The site on this target, a DUF6968 domain-containing protein from Actinomadura, poses a problem of mixed chemistry. A helical face presents small and nonpolar side chains with Lys66 and Arg77 among them, while neighbouring strands and loops offer histidines, a tyrosine and acidic groups. A binder has to cover the greasy surface and still satisfy the polar groups it buries.

Target sequence: MEVMATRRLTLEQRGGQSEVLVQLAQPQQDEHGDFVCLLEIAGLGEEHRYPSHGVDGIQALQLALKTASAVLDAHARQGATLRWNDETNLGFDS

Starting nanobody (VHH): QVQLQESGGGLVQAGGSLRLSCAASGNTRRINVIGWYRQAPGKEREFVAAIIGEDYTLYADSVKGRFTISRDNAKNTVYLQMNSLKPEDTAVYYCASNFGDYWGQGTQVTVSS

This is the structural model for those sequences.
């Protein structure tokens, strides 16, 4: 995966803190002419790896960011405290 | 380019079950996420459940433990199994792709007491 962007989050749980790593790959054109942006999220206790397809790289990237937000929000609703720069707003608006 | 068609709605007594289907057609390679949303009269549309990729599922707190979302990739269809239905589950249920890029027309679910 050619990593284009990385965000590091802190996960607070009983007994301490750990790192959550969100990585986005550079969108690349696939064999069907669609663009694919891979999303990886590590550190949530399970692997999250999702391709997002779009008509161009921007659409693929936008969907990947929405997917990251949805996965992180789901973990927060299950009781995880996730922080970016010491704030609970993780910066994946819209 | 992507079409979504819901089915399986209807009238059911409280405590009963229904299974909704969302059949996808067109360029289904562009669908990463399928979700269910609902809207009761006079209320805002609210999230119910979603499936991301093969098997990562999300649920609203109000339906967790009662509803199950699943996917049949061979049929390009996502299902919402709704058990232990309550009158407050009454709404029009919509399926949507990719967090709202494409929407179905909706199917009515009515739960009578």
């Amino acid at each position: 995966m050619e990593v284009m962007a990385t965000r590091r989050l802190t996960l607070e749980q009983r007994g301490g803190q750990s790192e959550v790593l969100v990585q986005l790959a550079q969108p690349q054109q696939d064999e069907h002419g669609d663009f694919v942006c891979l999303l990886e999220i590590a550190g949530l206790g399970e692997e999250h790896r999702y391709p997002s397809h779009g008509v161009d790289g921007i659409q693929a990237l936008q969907l990947a960011l929405k997917t990251a937000s949805a996965v992180l929000d789901a973990h927060a609703r299950q009781g995880a405290t996730l922080r970016w720069n010491d704030e609970t707003n993780l910066g994946f608006d819209s | 380019q992507v079409q979504l068609q819901e089915s399986g709605g209807g009238l059911v007594q409280a405590g009963g079950s229904l299974r909704l289907s969302c059949a996808a057609s067109g360029n289904t390679r562009r669908i990463n996420v399928i979700g269910w949303y609902r809207q009761a009269p006079g209320k805002e549309r609210e999230f119910v459940a979603a499936i991301i990729g093969e098997d990562y599922t999300l649920y609203a707190d109000s339906v967790k433990g009662r509803f199950t979302i699943s996917r049949d990739n061979a049929k390009n269809t996502v299902y919402l199994q709704m058990n232990s239905l309550k009158p407050e589950d009454t709404a029009v249920y919509y399926c949507a792709s990719n967090f709202g890029d494409y929407w179905g027309q909706g199917t009515q679910v009515t739960v009578s007491s």

Residues are numbered sequentially along each chain, not by an antibody scheme. All structures and shifts in binding here are computed; none is measured. Each mutant is compared with the parent, the best design up to that point.

## Mutant 1: F99L

F99L, in CDR3, is predicted to weaken binding greatly. The parent's Phe99 lies against the target helix at Leu63, Lys66, Thr67 and Ala70, whereas the mutant yields no reliable pose. Leucine is also hydrophobic, so the ring's size and flatness probably matter.

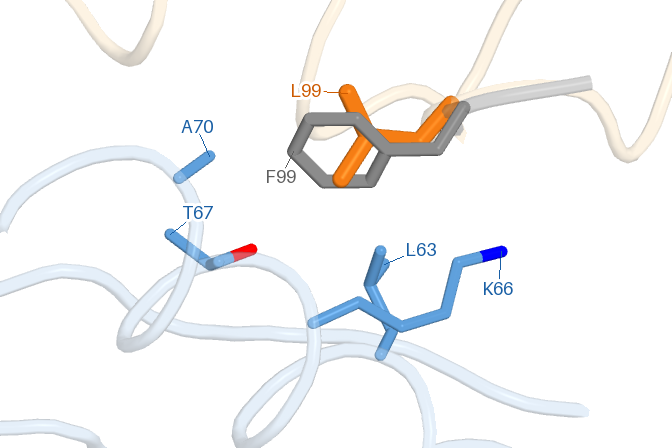
F99L beside target Leu63, Lys66, Thr67 and Ala70, with the old side chain gray, the new one orange and target residues blue. Dashes in these pictures mark polar contacts in a single prediction; the description keeps to bonds found in a majority of the models.

## Mutant 2: R30G

The predicted effect of R30G, in CDR1, is strongly negative. Arg30 forms a salt bridge with target Asp34 and rests against it and Val55. Glycine can do neither, and may loosen the loop; the complex cannot be placed with confidence.

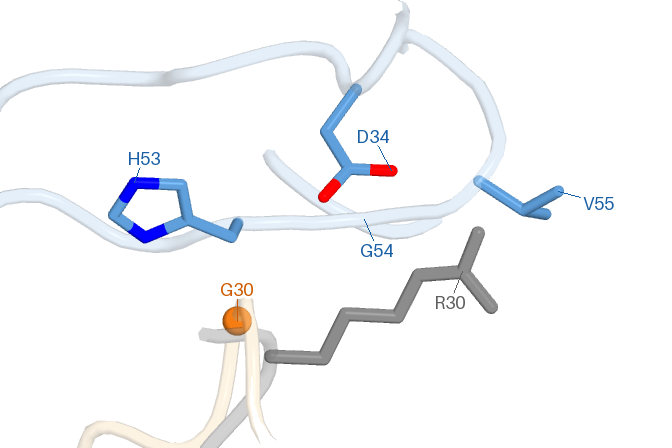
R30G laid onto the parent's pose, near target Asp34, His53, Gly54 and Val55.

## Mutant 3: R30Y

R30Y is expected to give a weaker binder. Tyrosine hydrogen-bonds to target Asp34 and covers His53, Gly54 and Val55, while binder Leu58 settles against target Ala74. The salt bridge is gone, however, and extra packing apparently cannot replace it.

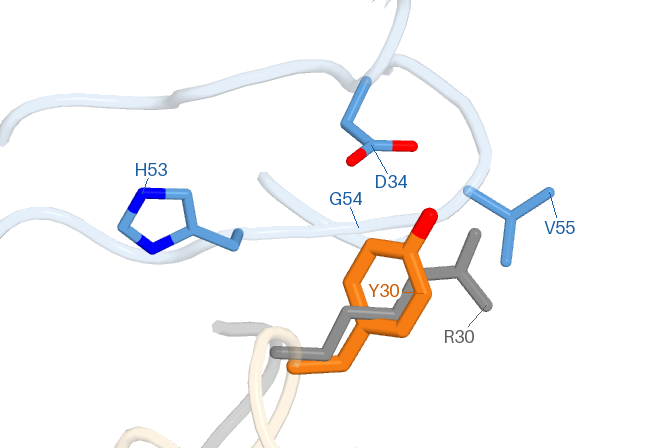
R30Y with target Asp34, His53, Gly54 and Val55.

## Mutant 4: L58Y

L58Y, in CDR2, is predicted to strengthen binding. Leu58 only grazes target Ala70 and Ala74, but the longer tyrosine sits against Ala74. Small alanines leave room for a ring to lie close to a helix, which may outweigh binder Asn32 losing contact with target Leu63. This mutant becomes the parent.

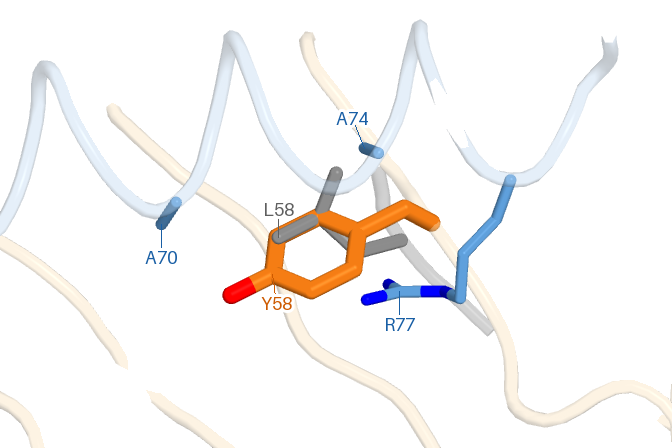
L58Y with target Ala70, Ala74 and Arg77.

## Mutant 5: F99D

With F99D, the design is expected to be a much weaker binder. Phe99 covers target Lys66, Thr67 and Ala70; aspartate just brushes Ala70 and makes no salt bridge with Lys66. The pose shifts, with CDR1 gaining hydrogen bonds to the target strand as binder Ile52 and Tyr56 lose helix contacts. Again, the ring seems to be what counts.

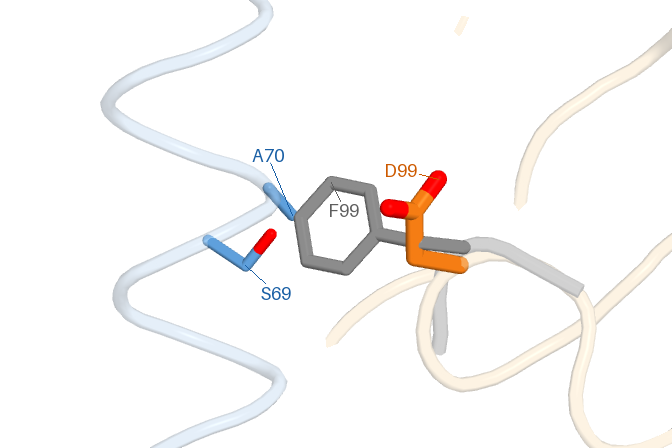
F99D near target Ser69 and Ala70, with the parent laid onto the new pose.

## Mutant 6: R29N

R29N leaves predicted binding about the same. Arg29, in CDR1, leans on target His32 and hydrogen-bonds through backbone to His53, while asparagine hardly reaches either. These contacts appear to contribute little, and the parent stays.

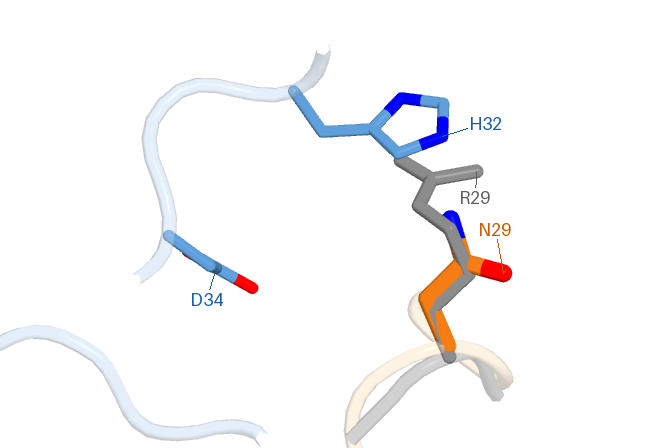
R29N near target His32 and Asp34.

## Mutant 7: Y56K

Y56K, in CDR2, has a large negative predicted effect. Tyr56 nestles among target His48, Tyr50, Val71, Ala74 and His75, hydrogen-bonding to His75. Lysine keeps His48 and Tyr50 and finds a salt bridge with Glu46, but abandons the helix. Neither that bridge nor new contacts from binder Asn32 seem to repay the loss of a ring spanning strand and helix.

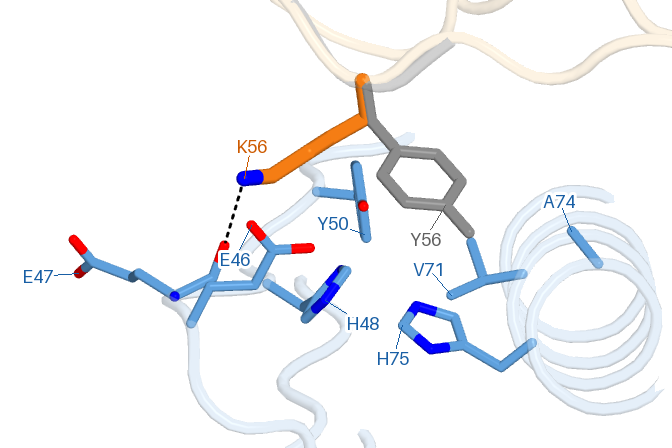
Y56K with target Glu46, His48, Tyr50, Val71, Ala74 and His75.

## Mutant 8: Y56F and D101E

Together, Y56F and D101E are expected to make a stronger binder. Phe56 retains target His48, Val71, Ala74 and His75, giving up Tyr50 and the hydrogen bond. In CDR3, Asp101 scarcely meets target Lys66, whereas the longer Glu101 hydrogen-bonds to Gln59 and touches Leu63. This mutant cannot apportion the credit, and both changes pass into the new parent.

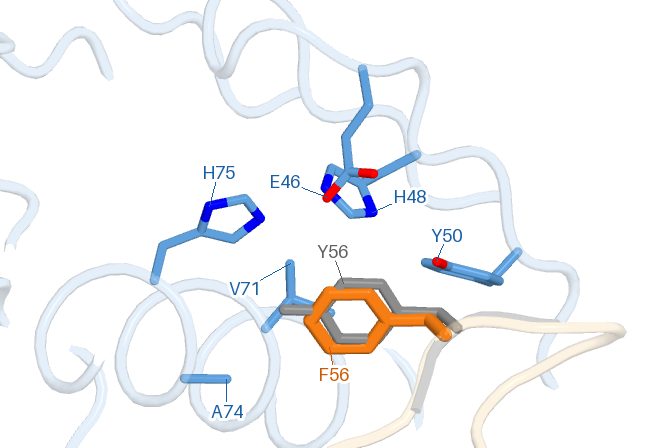
Y56F with target Glu46, His48, Tyr50, Val71, Ala74 and His75.

## Mutant 9: N32Y

N32Y, in CDR1, is predicted to weaken binding sharply. Binder Asn32 sits against target Ser52 and hydrogen-bonds to both the backbone and side chain of His53. Tyrosine lies on Tyr50 and Pro51 instead, without those bonds, and binder Glu101 leaves target Leu63. The ring is probably too long to serve the strand's polar groups.

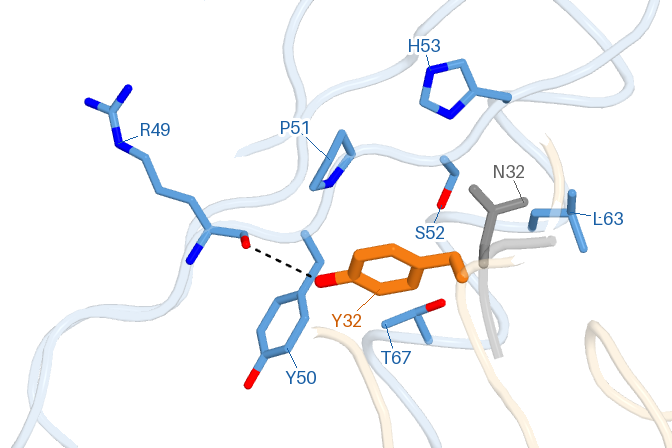
N32Y with target Tyr50, Pro51, Ser52, His53 and Leu63.

## Mutant 10: N98T

For N98T, in CDR3, the predicted effect is heavily negative. Both side chains touch target Leu63, and the only loss is a salt bridge from binder Arg29 to target Asp30, so the contacts do not explain the drop. Threonine's branching near the backbone might disturb the loop.

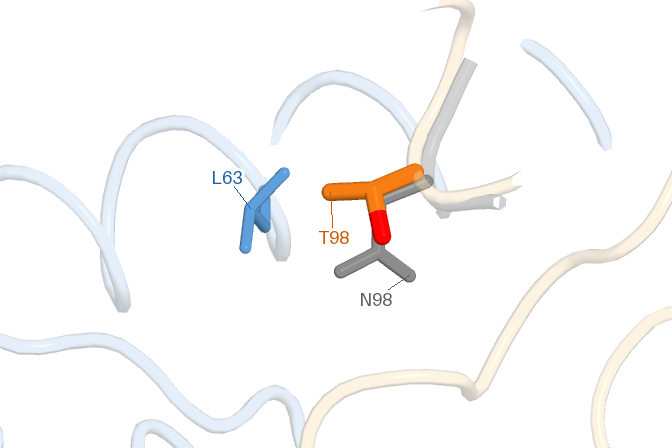
N98T beside target Leu63.

## Mutant 11: N27L and N32Y

Pairing N27L with N32Y in CDR1 is expected to yield a weaker binder. Asn27 skims target Asp34, and leucine makes no lasting contact. Tyr32 again trades the His53 hydrogen bonds for target Tyr50 and Pro51, and binder Glu101 loses Leu63. The penalty is smaller than for N32Y alone, so Leu27 may soften it, though no contact shows how.

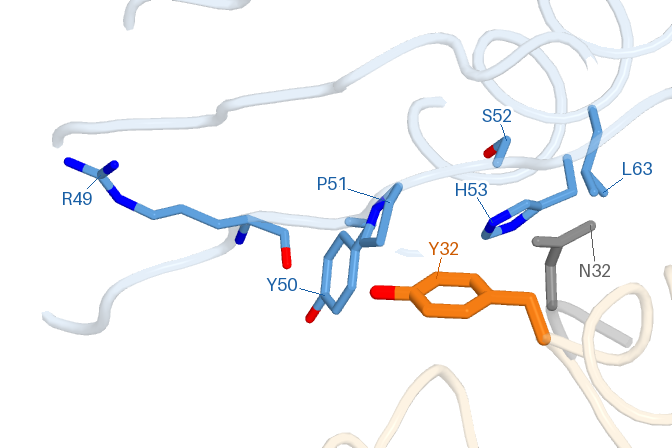
N32Y with target Tyr50, Pro51, Ser52, His53 and Leu63.

## Mutant 12: I52Y

I52Y, in CDR2, is predicted to weaken binding considerably. Ile52 fits against target Tyr50 and Thr67; tyrosine keeps Tyr50 but moves to Ala70 and Val71. Binder Tyr58 shifts from Ala70 toward Arg77 and Gln78, Phe56 loses His48, and Glu101 loses Leu63. The added bulk appears to displace its neighbours.

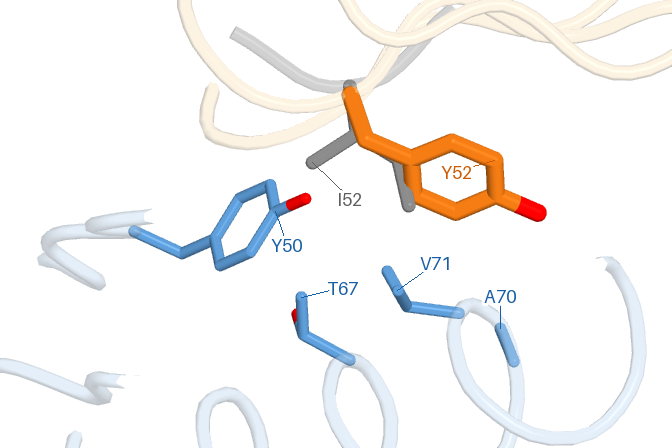
I52Y with target Tyr50, Thr67, Ala70 and Val71.

## Mutant 13: F99Y

F99Y has an essentially neutral predicted effect. The ring stays on target Lys66 and Thr67, adding hydrogen bonds to Thr67 but leaving Ala70. Elsewhere, binder Phe56 gains target Tyr50, while Arg29 loses Asp30 and Glu101 loses Leu63. Either aromatic seems acceptable, and the parent keeps Phe99.

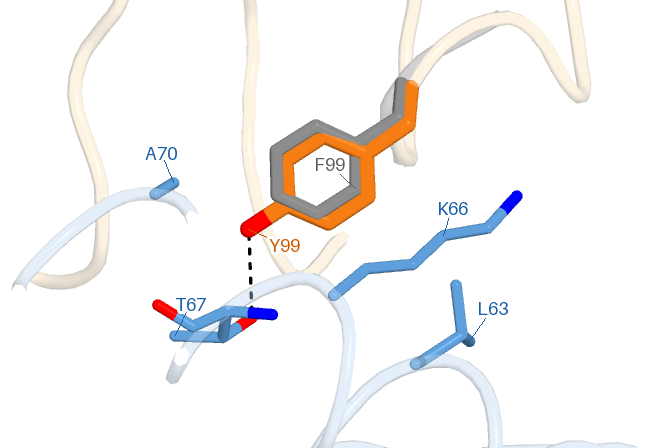
F99Y with target Leu63, Lys66, Thr67 and Ala70.

## Mutant 14: N32D

The predicted effect of N32D is positive. Aspartate, nearly the same shape as asparagine, preserves the contact with target Ser52 and both hydrogen bonds to His53, and adds packing against His53 and Leu63. Binder Phe99 also regains Leu63, although Glu101 loses Gln59 and Leu63, and Arg29 its bridge to target Asp30. A carboxylate may simply accept hydrogen bonds better here. This mutant is the new parent.

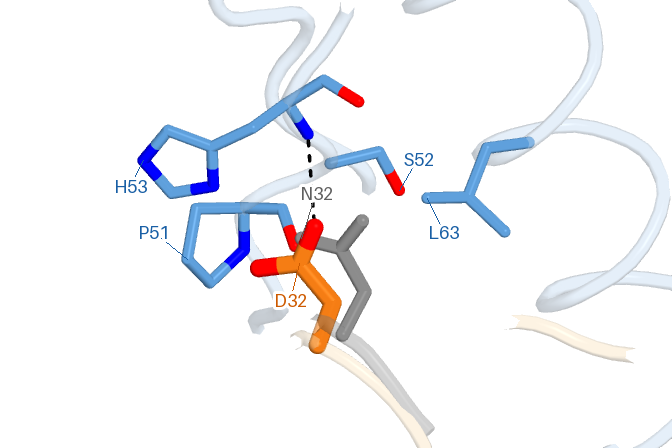
N32D with target Pro51, Ser52, His53 and Leu63.

## Mutant 15: R30K and N98F

R30K with N98F is expected to produce a far weaker binder. Lys30 keeps the salt bridge to target Asp34 but loses arginine's packing on Asp34, His53 and Val55. Phe98 contacts target Ala70, where Asn98 met Leu63. Binder Tyr58 moves from Ala70 to Arg77, Asp32 loses Leu63, and Phe56 loses His48. Either change, or both, could be responsible.

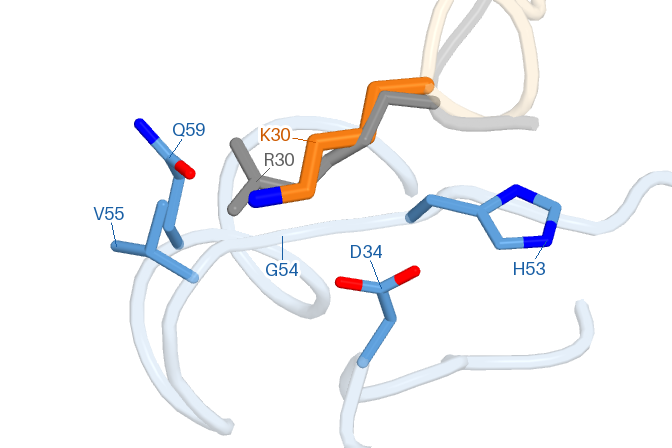
R30K with target Asp34, His53, Gly54, Val55 and Gln59.

## Mutant 16: N27S

N27S is predicted neither to strengthen nor to weaken binding appreciably. Serine gives up a glancing contact with target Asp34, and binder Arg29 loses its backbone hydrogen bond to His53. Position 27 looks peripheral, and the parent stays.

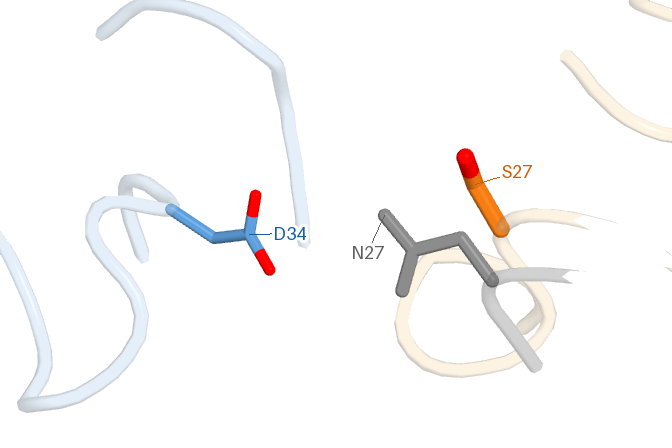
N27S near target Asp34.

## Mutant 17: F56Y

Restoring tyrosine with F56Y makes little predicted difference. The ring keeps target His48, Val71 and His75 and exchanges Ala74 for Tyr50. The hydroxyl seems unimportant, which hints that D101E drove the gain in mutant 8, though the background has since changed. Phe56 is retained.

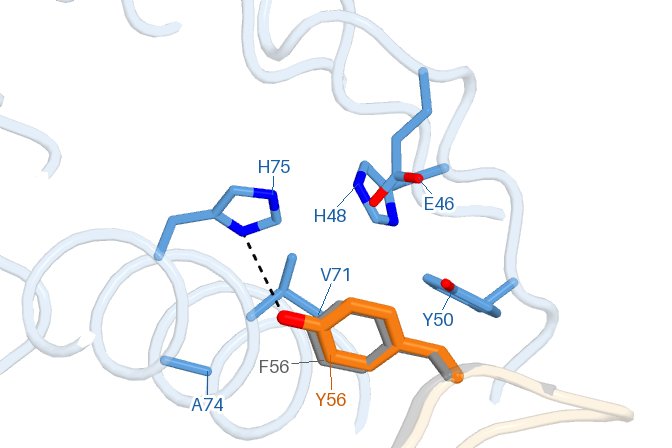
F56Y with target Glu46, His48, Tyr50, Val71, Ala74 and His75.

## What the target wants

The best design is mutant 14, carrying N32D, Y56F, L58Y and D101E. Its interface is modelled with confidence, and it is expected to be a much stronger binder than the starting nanobody.

Final sequence: QVQLQESGGGLVQAGGSLRLSCAASGNTRRIDVIGWYRQAPGKEREFVAAIIGEDFTYYADSVKGRFTISRDNAKNTVYLQMNSLKPEDTAVYYCASNFGEYWGQGTQVTVSS

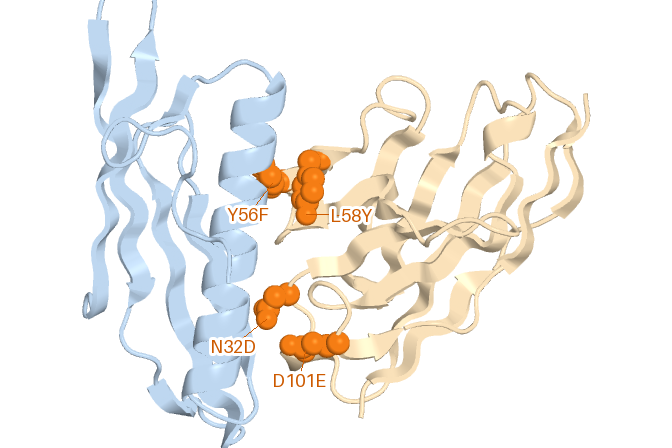
The final complex, with the target pale blue, the binder pale orange and side chains that differ from the start as orange spheres.

Along the target helix, the predictions favor aromatic rings: Phe or Tyr at binder position 99 over Lys66 and Thr67, Phe or Tyr at 56 between His48 and His75, and Tyr at 58 against Ala74. They also favor keeping the compact Ile52 and Asn98.

Toward the strands, they favor precise polar partners: binder Arg30, which combines charge and packing at target Asp34, and the short Asp32 at target His53. Binder Asp61, in the framework, pairs with target Arg77 but remains untested. Positions 27 and 29 appear tolerant, and the role of Glu101 is unresolved.

The predictions argue against removing the rings at 56 and 99, even for a charged side chain, against giving up Arg30, and against forcing a bulky ring into position 32 or 52.